Target, NADH-quinone oxidoreductase subunit C: MLNLQPLLDQFQATTSQFRDNVRVVVAADKAHALLTTLKEQHGFDMLVDITAVDYLEYEGATDRFGVVYCVLSTETGERLVVKTHVNEPNPTLPTATNLWRGADWMEREVFDMFGITFAGHPDLRRILMPEEFTSYPLRKDYPLKGRGERHNFPVITRSES

Starting nanobody, numbered sequentially along its chain: QVQLQESGGGLVQPGGSLRLSCAASGTTVKNSLMGWYRQAPGKERELVASIYGDVFISYAESVEGRFTISRDNVKNTLYLQMNSLKPEDTAMYYCRDLFTLSWGQGTQVTVSS

All structures and binding outcomes here are computed predictions, and none has been measured.

What happens when the binder's CDR2 takes both Ser58 to Arg and Tyr59 to Phe?

Prediction: The variant is expected to be a far weaker binder than the starting design, and it has no reliable pose. Ser58 originally hydrogen-bonds to the target's Asp29, while Tyr59 makes a backbone hydrogen bond to the target's Lys30. Phenylalanine could keep a backbone bond, so the long arginine may be crowding this target loop, though neither substitution is tested alone.

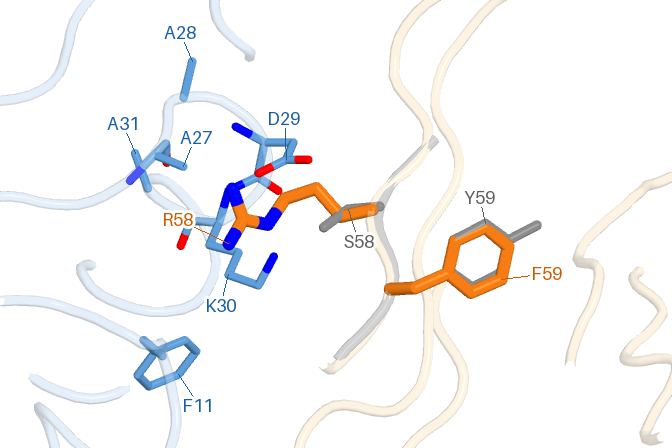
Ser58 to Arg and Tyr59 to Phe, laid onto the earlier pose near target Asp29 and Lys30, with old side chains gray, new ones orange and target residues blue. In every panel, a dashed line is a polar contact in that particular model; the text follows the consensus of the predictions, so the two can differ.

How does the binder respond to Leu33 to Pro in CDR1?

Prediction: It binds much more weakly in the model. Leucine rests against the target's His32 and Pro94, whereas the proline variant finds no dependable placement. Proline is shorter and constrains the backbone, so it probably cannot fill the same space.

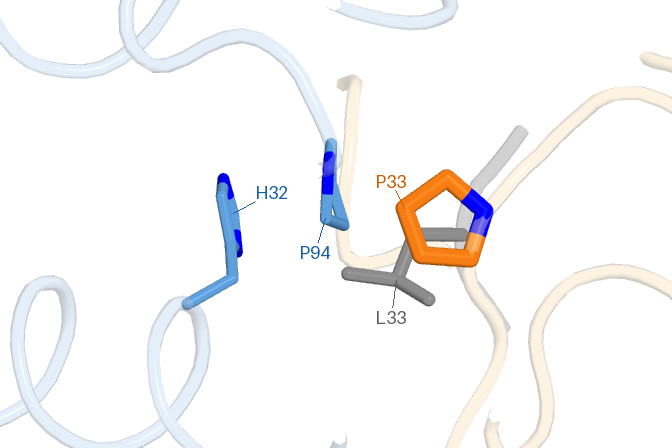
Leu33 to Pro beside target His32 and Pro94.

What about Leu33 to Phe, together with Leu98 to Ala in CDR3?

Prediction: This pair is far inferior by the score, and its position on the target is uncertain. A rigid ring may fit poorly where leucine meets the target's His32 and Pro94. Alanine could retain the backbone hydrogen bond from binder position 98 to the target's Asn98, but offers little surface for packing. Either change could be responsible.

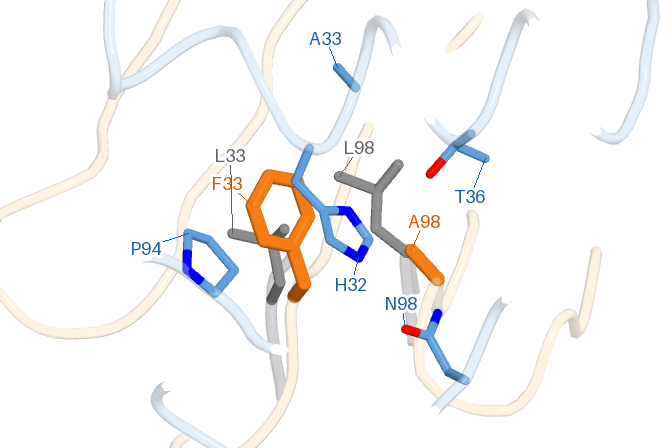
Leu33 to Phe and Leu98 to Ala near target His32, Pro94 and Asn98.

What does Phe99 to His do in the binder's CDR3?

Prediction: Expected binding falls sharply, and no convincing complex forms. Phe99 lies against the target's His32, Pro94 and Thr95 and makes a backbone hydrogen bond to its Asn98. Histidine's smaller, more polar ring likely covers that patch less well.

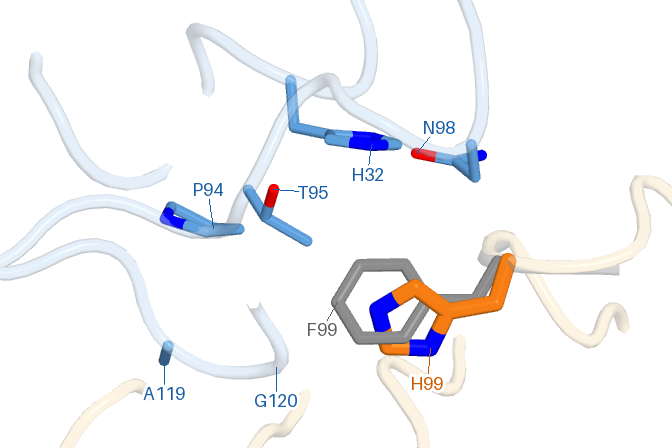
Phe99 to His, laid onto the earlier pose near target His32, Pro94 and Thr95.

How does the binder fare with Val55 to Thr in CDR2 and Leu98 to Met in CDR3?

Prediction: It is expected to bind more tightly, and this variant becomes the working design. Val55 only grazes the target's Thr92, and Thr55 makes no consistent contact. Met98 keeps the backbone bond to the target's Asn98 and adds packing against Ala33 on a target helix. The flexible methionine's reach is a plausible source of the gain, although the two substitutions are not separated.

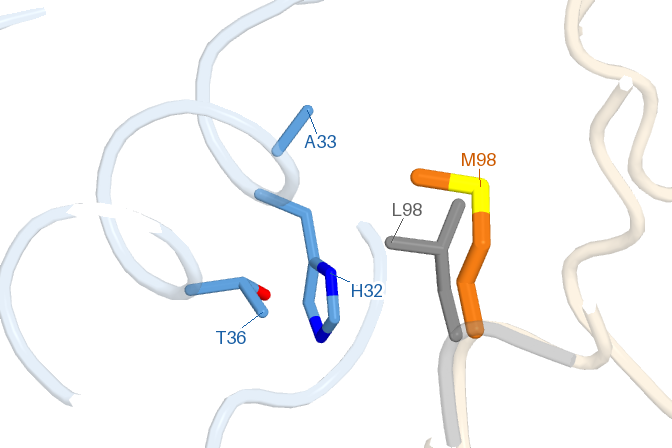
Leu98 to Met beside target His32, Ala33 and Thr36.

What follows from Tyr59 to Trp combined with Phe99 to Asn?

Prediction: The variant is a much weaker binder than the working design in the model, with no trustworthy pose. Asparagine removes the ring that covers the target's His32, Pro94 and Thr95, which would fit the earlier histidine result. The bulky tryptophan could also disturb the backbone bond to the target's Lys30.

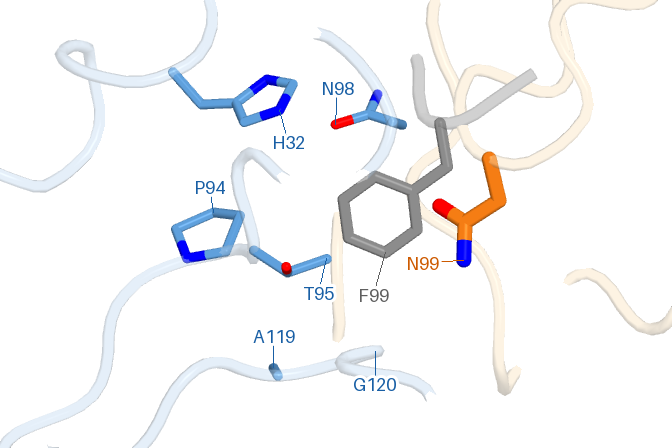
Phe99 to Asn near target His32, Pro94 and Thr95.

What is the effect of Phe56 to Trp in CDR2 with Leu101 to Met in CDR3?

Prediction: The design is far inferior by the score. Trp56 keeps phenylalanine's contacts with the target's Asp29, Leu93 and Pro94 and adds Ala28 and Thr92. Met101 still meets the target's Leu99 and also reaches its Glu40. However, the binder's Tyr59 loses its backbone hydrogen bond to the target's Lys30. The larger ring may push CDR2 out of position, at a cost the extra packing does not repay.

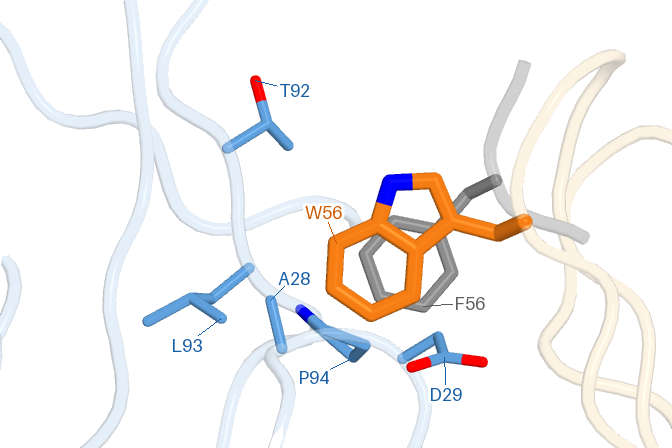
Phe56 to Trp among target Ala28, Asp29, Thr92, Leu93 and Pro94.

How do Tyr59 to Val and Leu101 to Arg affect the binder?

Prediction: Together they weaken computed binding greatly and leave the pose unresolved. Leu101 makes a nonpolar contact with the target's Leu99, which a charged arginine may replace poorly even with the target's Glu40 nearby. Valine branches close to the main chain and might also unsettle the bond to the target's Lys30.

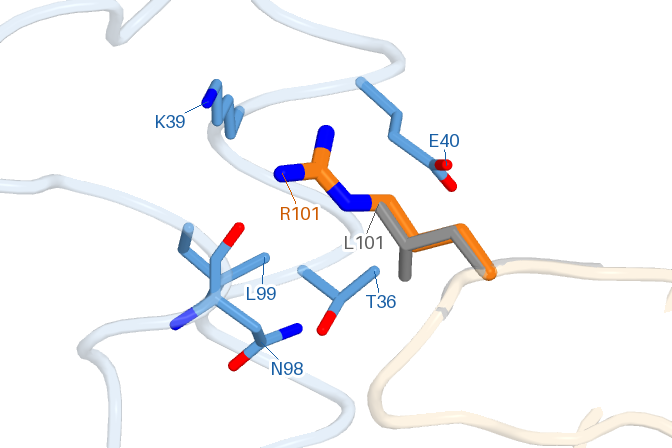
Leu101 to Arg, laid onto the earlier pose near target Lys39, Glu40 and Leu99.

What happens with Ser50 to Ile in CDR2 and Met98 to Tyr in CDR3?

Prediction: A much weaker binder is expected, and the model cannot place it with confidence. Ser50 just brushes the target's Asp29, and Met98 fits against the target's Ala33. Both replacements are bulkier, so crowding at either site is possible.

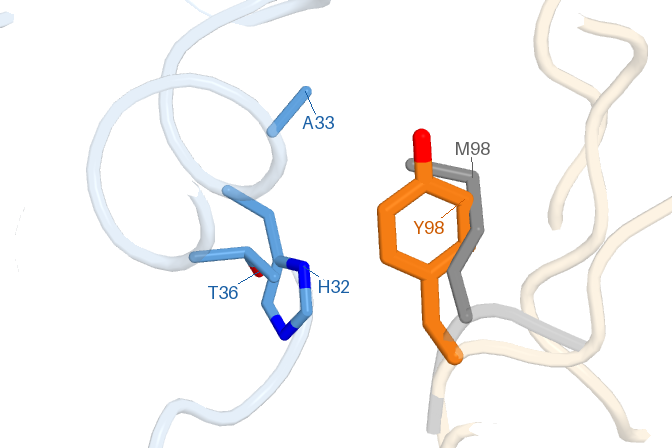
Met98 to Tyr, laid onto the earlier pose beside target His32, Ala33 and Thr36.

And if the binder takes Tyr59 to His along with Leu101 to Ile?

Prediction: It is predicted to bind far more weakly, without a settled pose. Histidine could in principle keep the backbone bond to the target's Lys30, and isoleucine is as hydrophobic as the leucine that meets the target's Leu99. Exact shape may matter, but the contacts do not explain so large a loss.

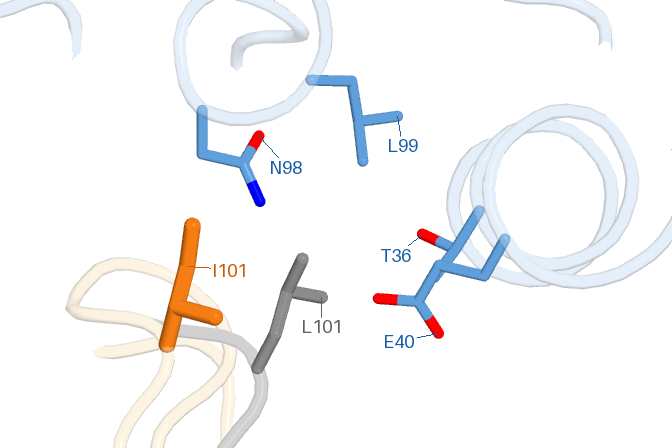
Leu101 to Ile near target Thr36, Glu40 and Leu99.

What does Tyr52 to Asn do on its own in CDR2?

Prediction: This variant is far inferior to the working design by the score. Tyrosine packs against Ala119 on a target strand, while asparagine hardly reaches it. The binder's Phe99 gains a contact with that alanine, but evidently does not compensate. A short, polar side chain seems ill suited to this nonpolar spot.

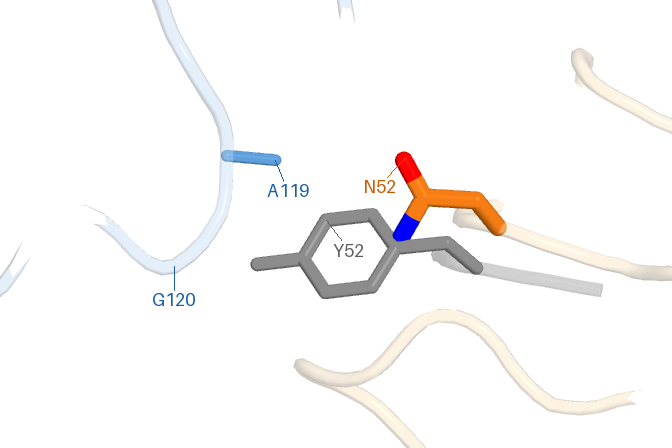
Tyr52 to Asn beside target Ala119 and Gly120.

What comes of Met98 to Leu paired with Leu101 to Gln?

Prediction: Modelled binding becomes much weaker, and no credible pose emerges. Leucine at position 98 lacks methionine's contact with the target's Ala33 in the starting design, yet that design still docks. Suspicion therefore falls more on glutamine, which puts a polar amide where the binder meets the target's Leu99.

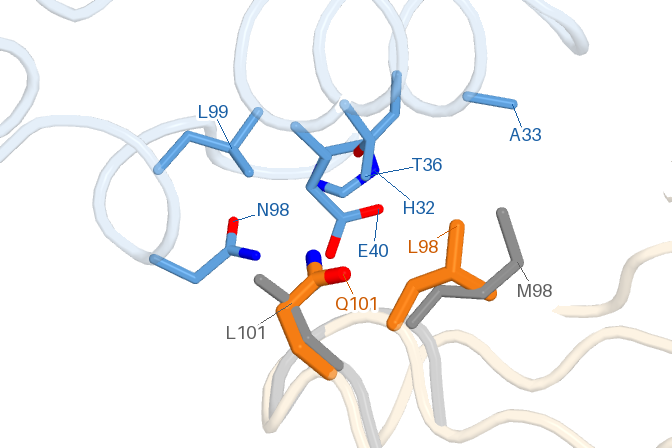
Met98 to Leu and Leu101 to Gln, laid onto the earlier pose near target Ala33, Asn98 and Leu99.

How does Leu101 to Tyr fare by itself?

Prediction: The variant is expected to bind far more weakly, and its placement is unreliable. Here the loss belongs to binder position 101 alone. The large, flat ring probably cannot reproduce leucine's compact fit against the target's Leu99.

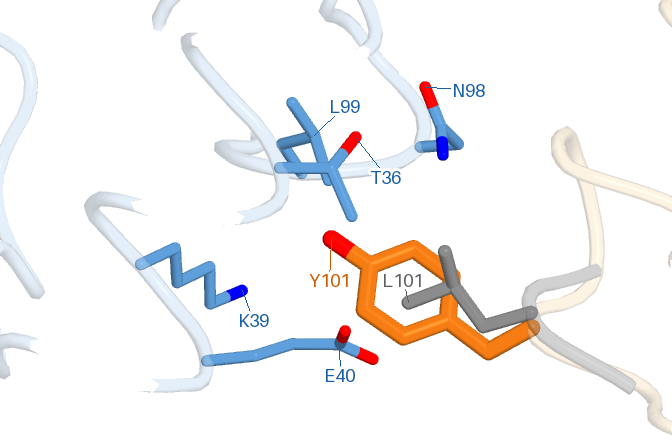
Leu101 to Tyr, laid onto the earlier pose near target Thr36, Glu40 and Leu99.

What is the result of Tyr52 to Leu in the binder's CDR2?

Prediction: It is superior by the score and is carried forward in the working design, alongside Thr55 and Met98. Leucine keeps tyrosine's contact with the target's Ala119 and also packs against its Pro94. Taken with the asparagine result, this suggests that the site wants hydrophobic bulk of a suitable shape and does not need a ring.

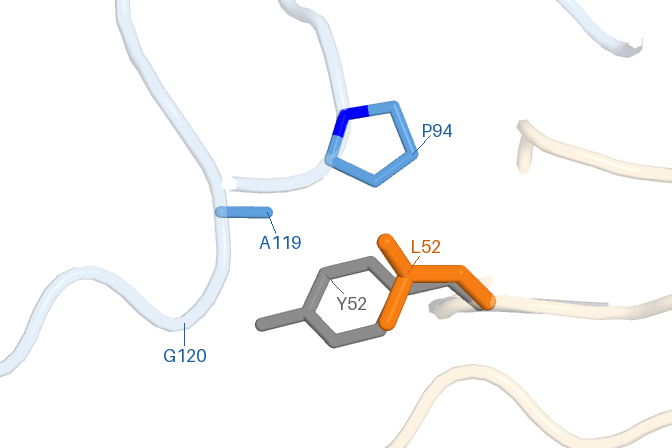
Tyr52 to Leu near target Pro94, Ala119 and Gly120.

What happens with Thr55 to Val in CDR2 plus Phe99 to Tyr in CDR3?

Prediction: The variant is predicted to bind more tightly, and both substitutions enter the working design. The restored Val55 packs against the target's Thr92, where threonine has no lasting contact. Tyr99 loses phenylalanine's packing against the target's Asn98, but keeps the backbone bond to it and still covers His32, Pro94 and Thr95. It also hydrogen-bonds to the backbone of the target's Thr95 and Ala119. Unlike histidine or asparagine, tyrosine preserves the six-membered ring while adding a polar tip. That may explain the gain, though valine could share the credit.

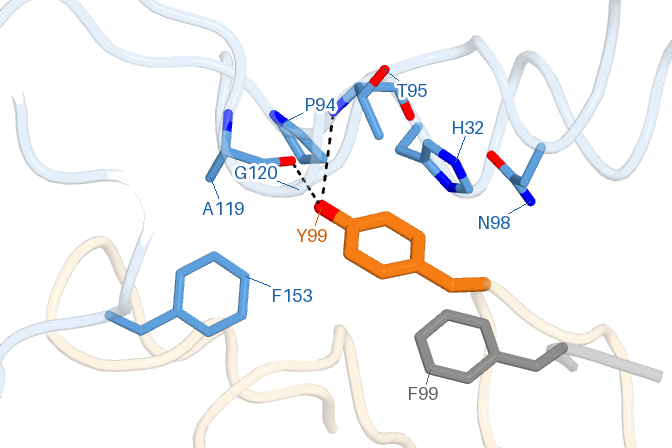
Phe99 to Tyr among target His32, Pro94, Thr95, Asn98 and Ala119.

This last variant is the best overall. It differs from the start by Tyr52 to Leu, Leu98 to Met and Phe99 to Tyr, has a confidently modelled interface, and is expected to be a far stronger binder.

Final nanobody: QVQLQESGGGLVQPGGSLRLSCAASGTTVKNSLMGWYRQAPGKERELVASILGDVFISYAESVEGRFTISRDNVKNTLYLQMNSLKPEDTAMYYCRDMYTLSWGQGTQVTVSS

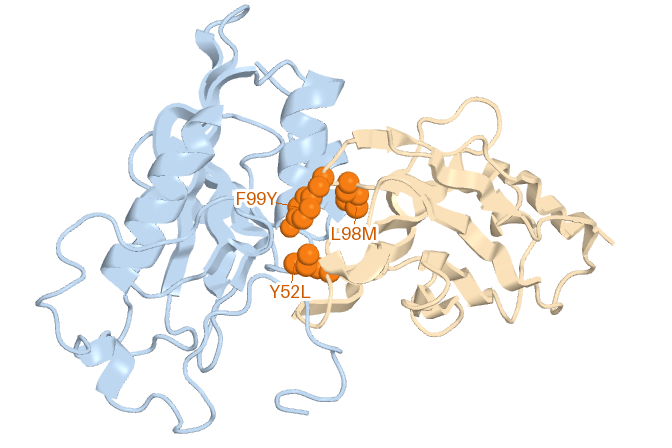
The whole final complex, with the target pale blue, the binder pale orange and side chains that differ from the start as orange spheres.

For this target, the predictions favor close hydrophobic packing around its Pro94, supplied by the binder's Leu33, Leu52, Phe56 and Tyr99. Position 52 does best with a medium-sized nonpolar side chain that also reaches the target's Ala119, and position 99 with a six-membered aromatic ring, whose hydroxyl in tyrosine can bond to the target's backbone. On either side, the favored design sets the binder's Val55 against target Thr92, its flexible Met98 against target Ala33, and its Leu101 against target Leu99.

Polar contacts appear to hold this packing in place. The binder's small Ser58 and its Tyr59 hydrogen-bond to the target's Asp29–Lys30 loop, its Arg96 forms a salt bridge with target Glu40, and its positions 98 and 99 make backbone bonds to target Asn98. The binder's Glu61 also touches target Gln12, though neither it nor Arg96 is varied.

The predictions argue against proline at binder position 33, asparagine at 52, histidine at 99 and tyrosine at 101. They also discourage extra bulk at 33, 50, 56 and 58, tyrosine or alanine at 98, and replacing Tyr59, although that evidence comes only from paired substitutions. Every replacement of Leu101 belongs to a variant with much weaker predicted binding, and added packing is not favored when it comes with the loss of the backbone bond to the target's Lys30.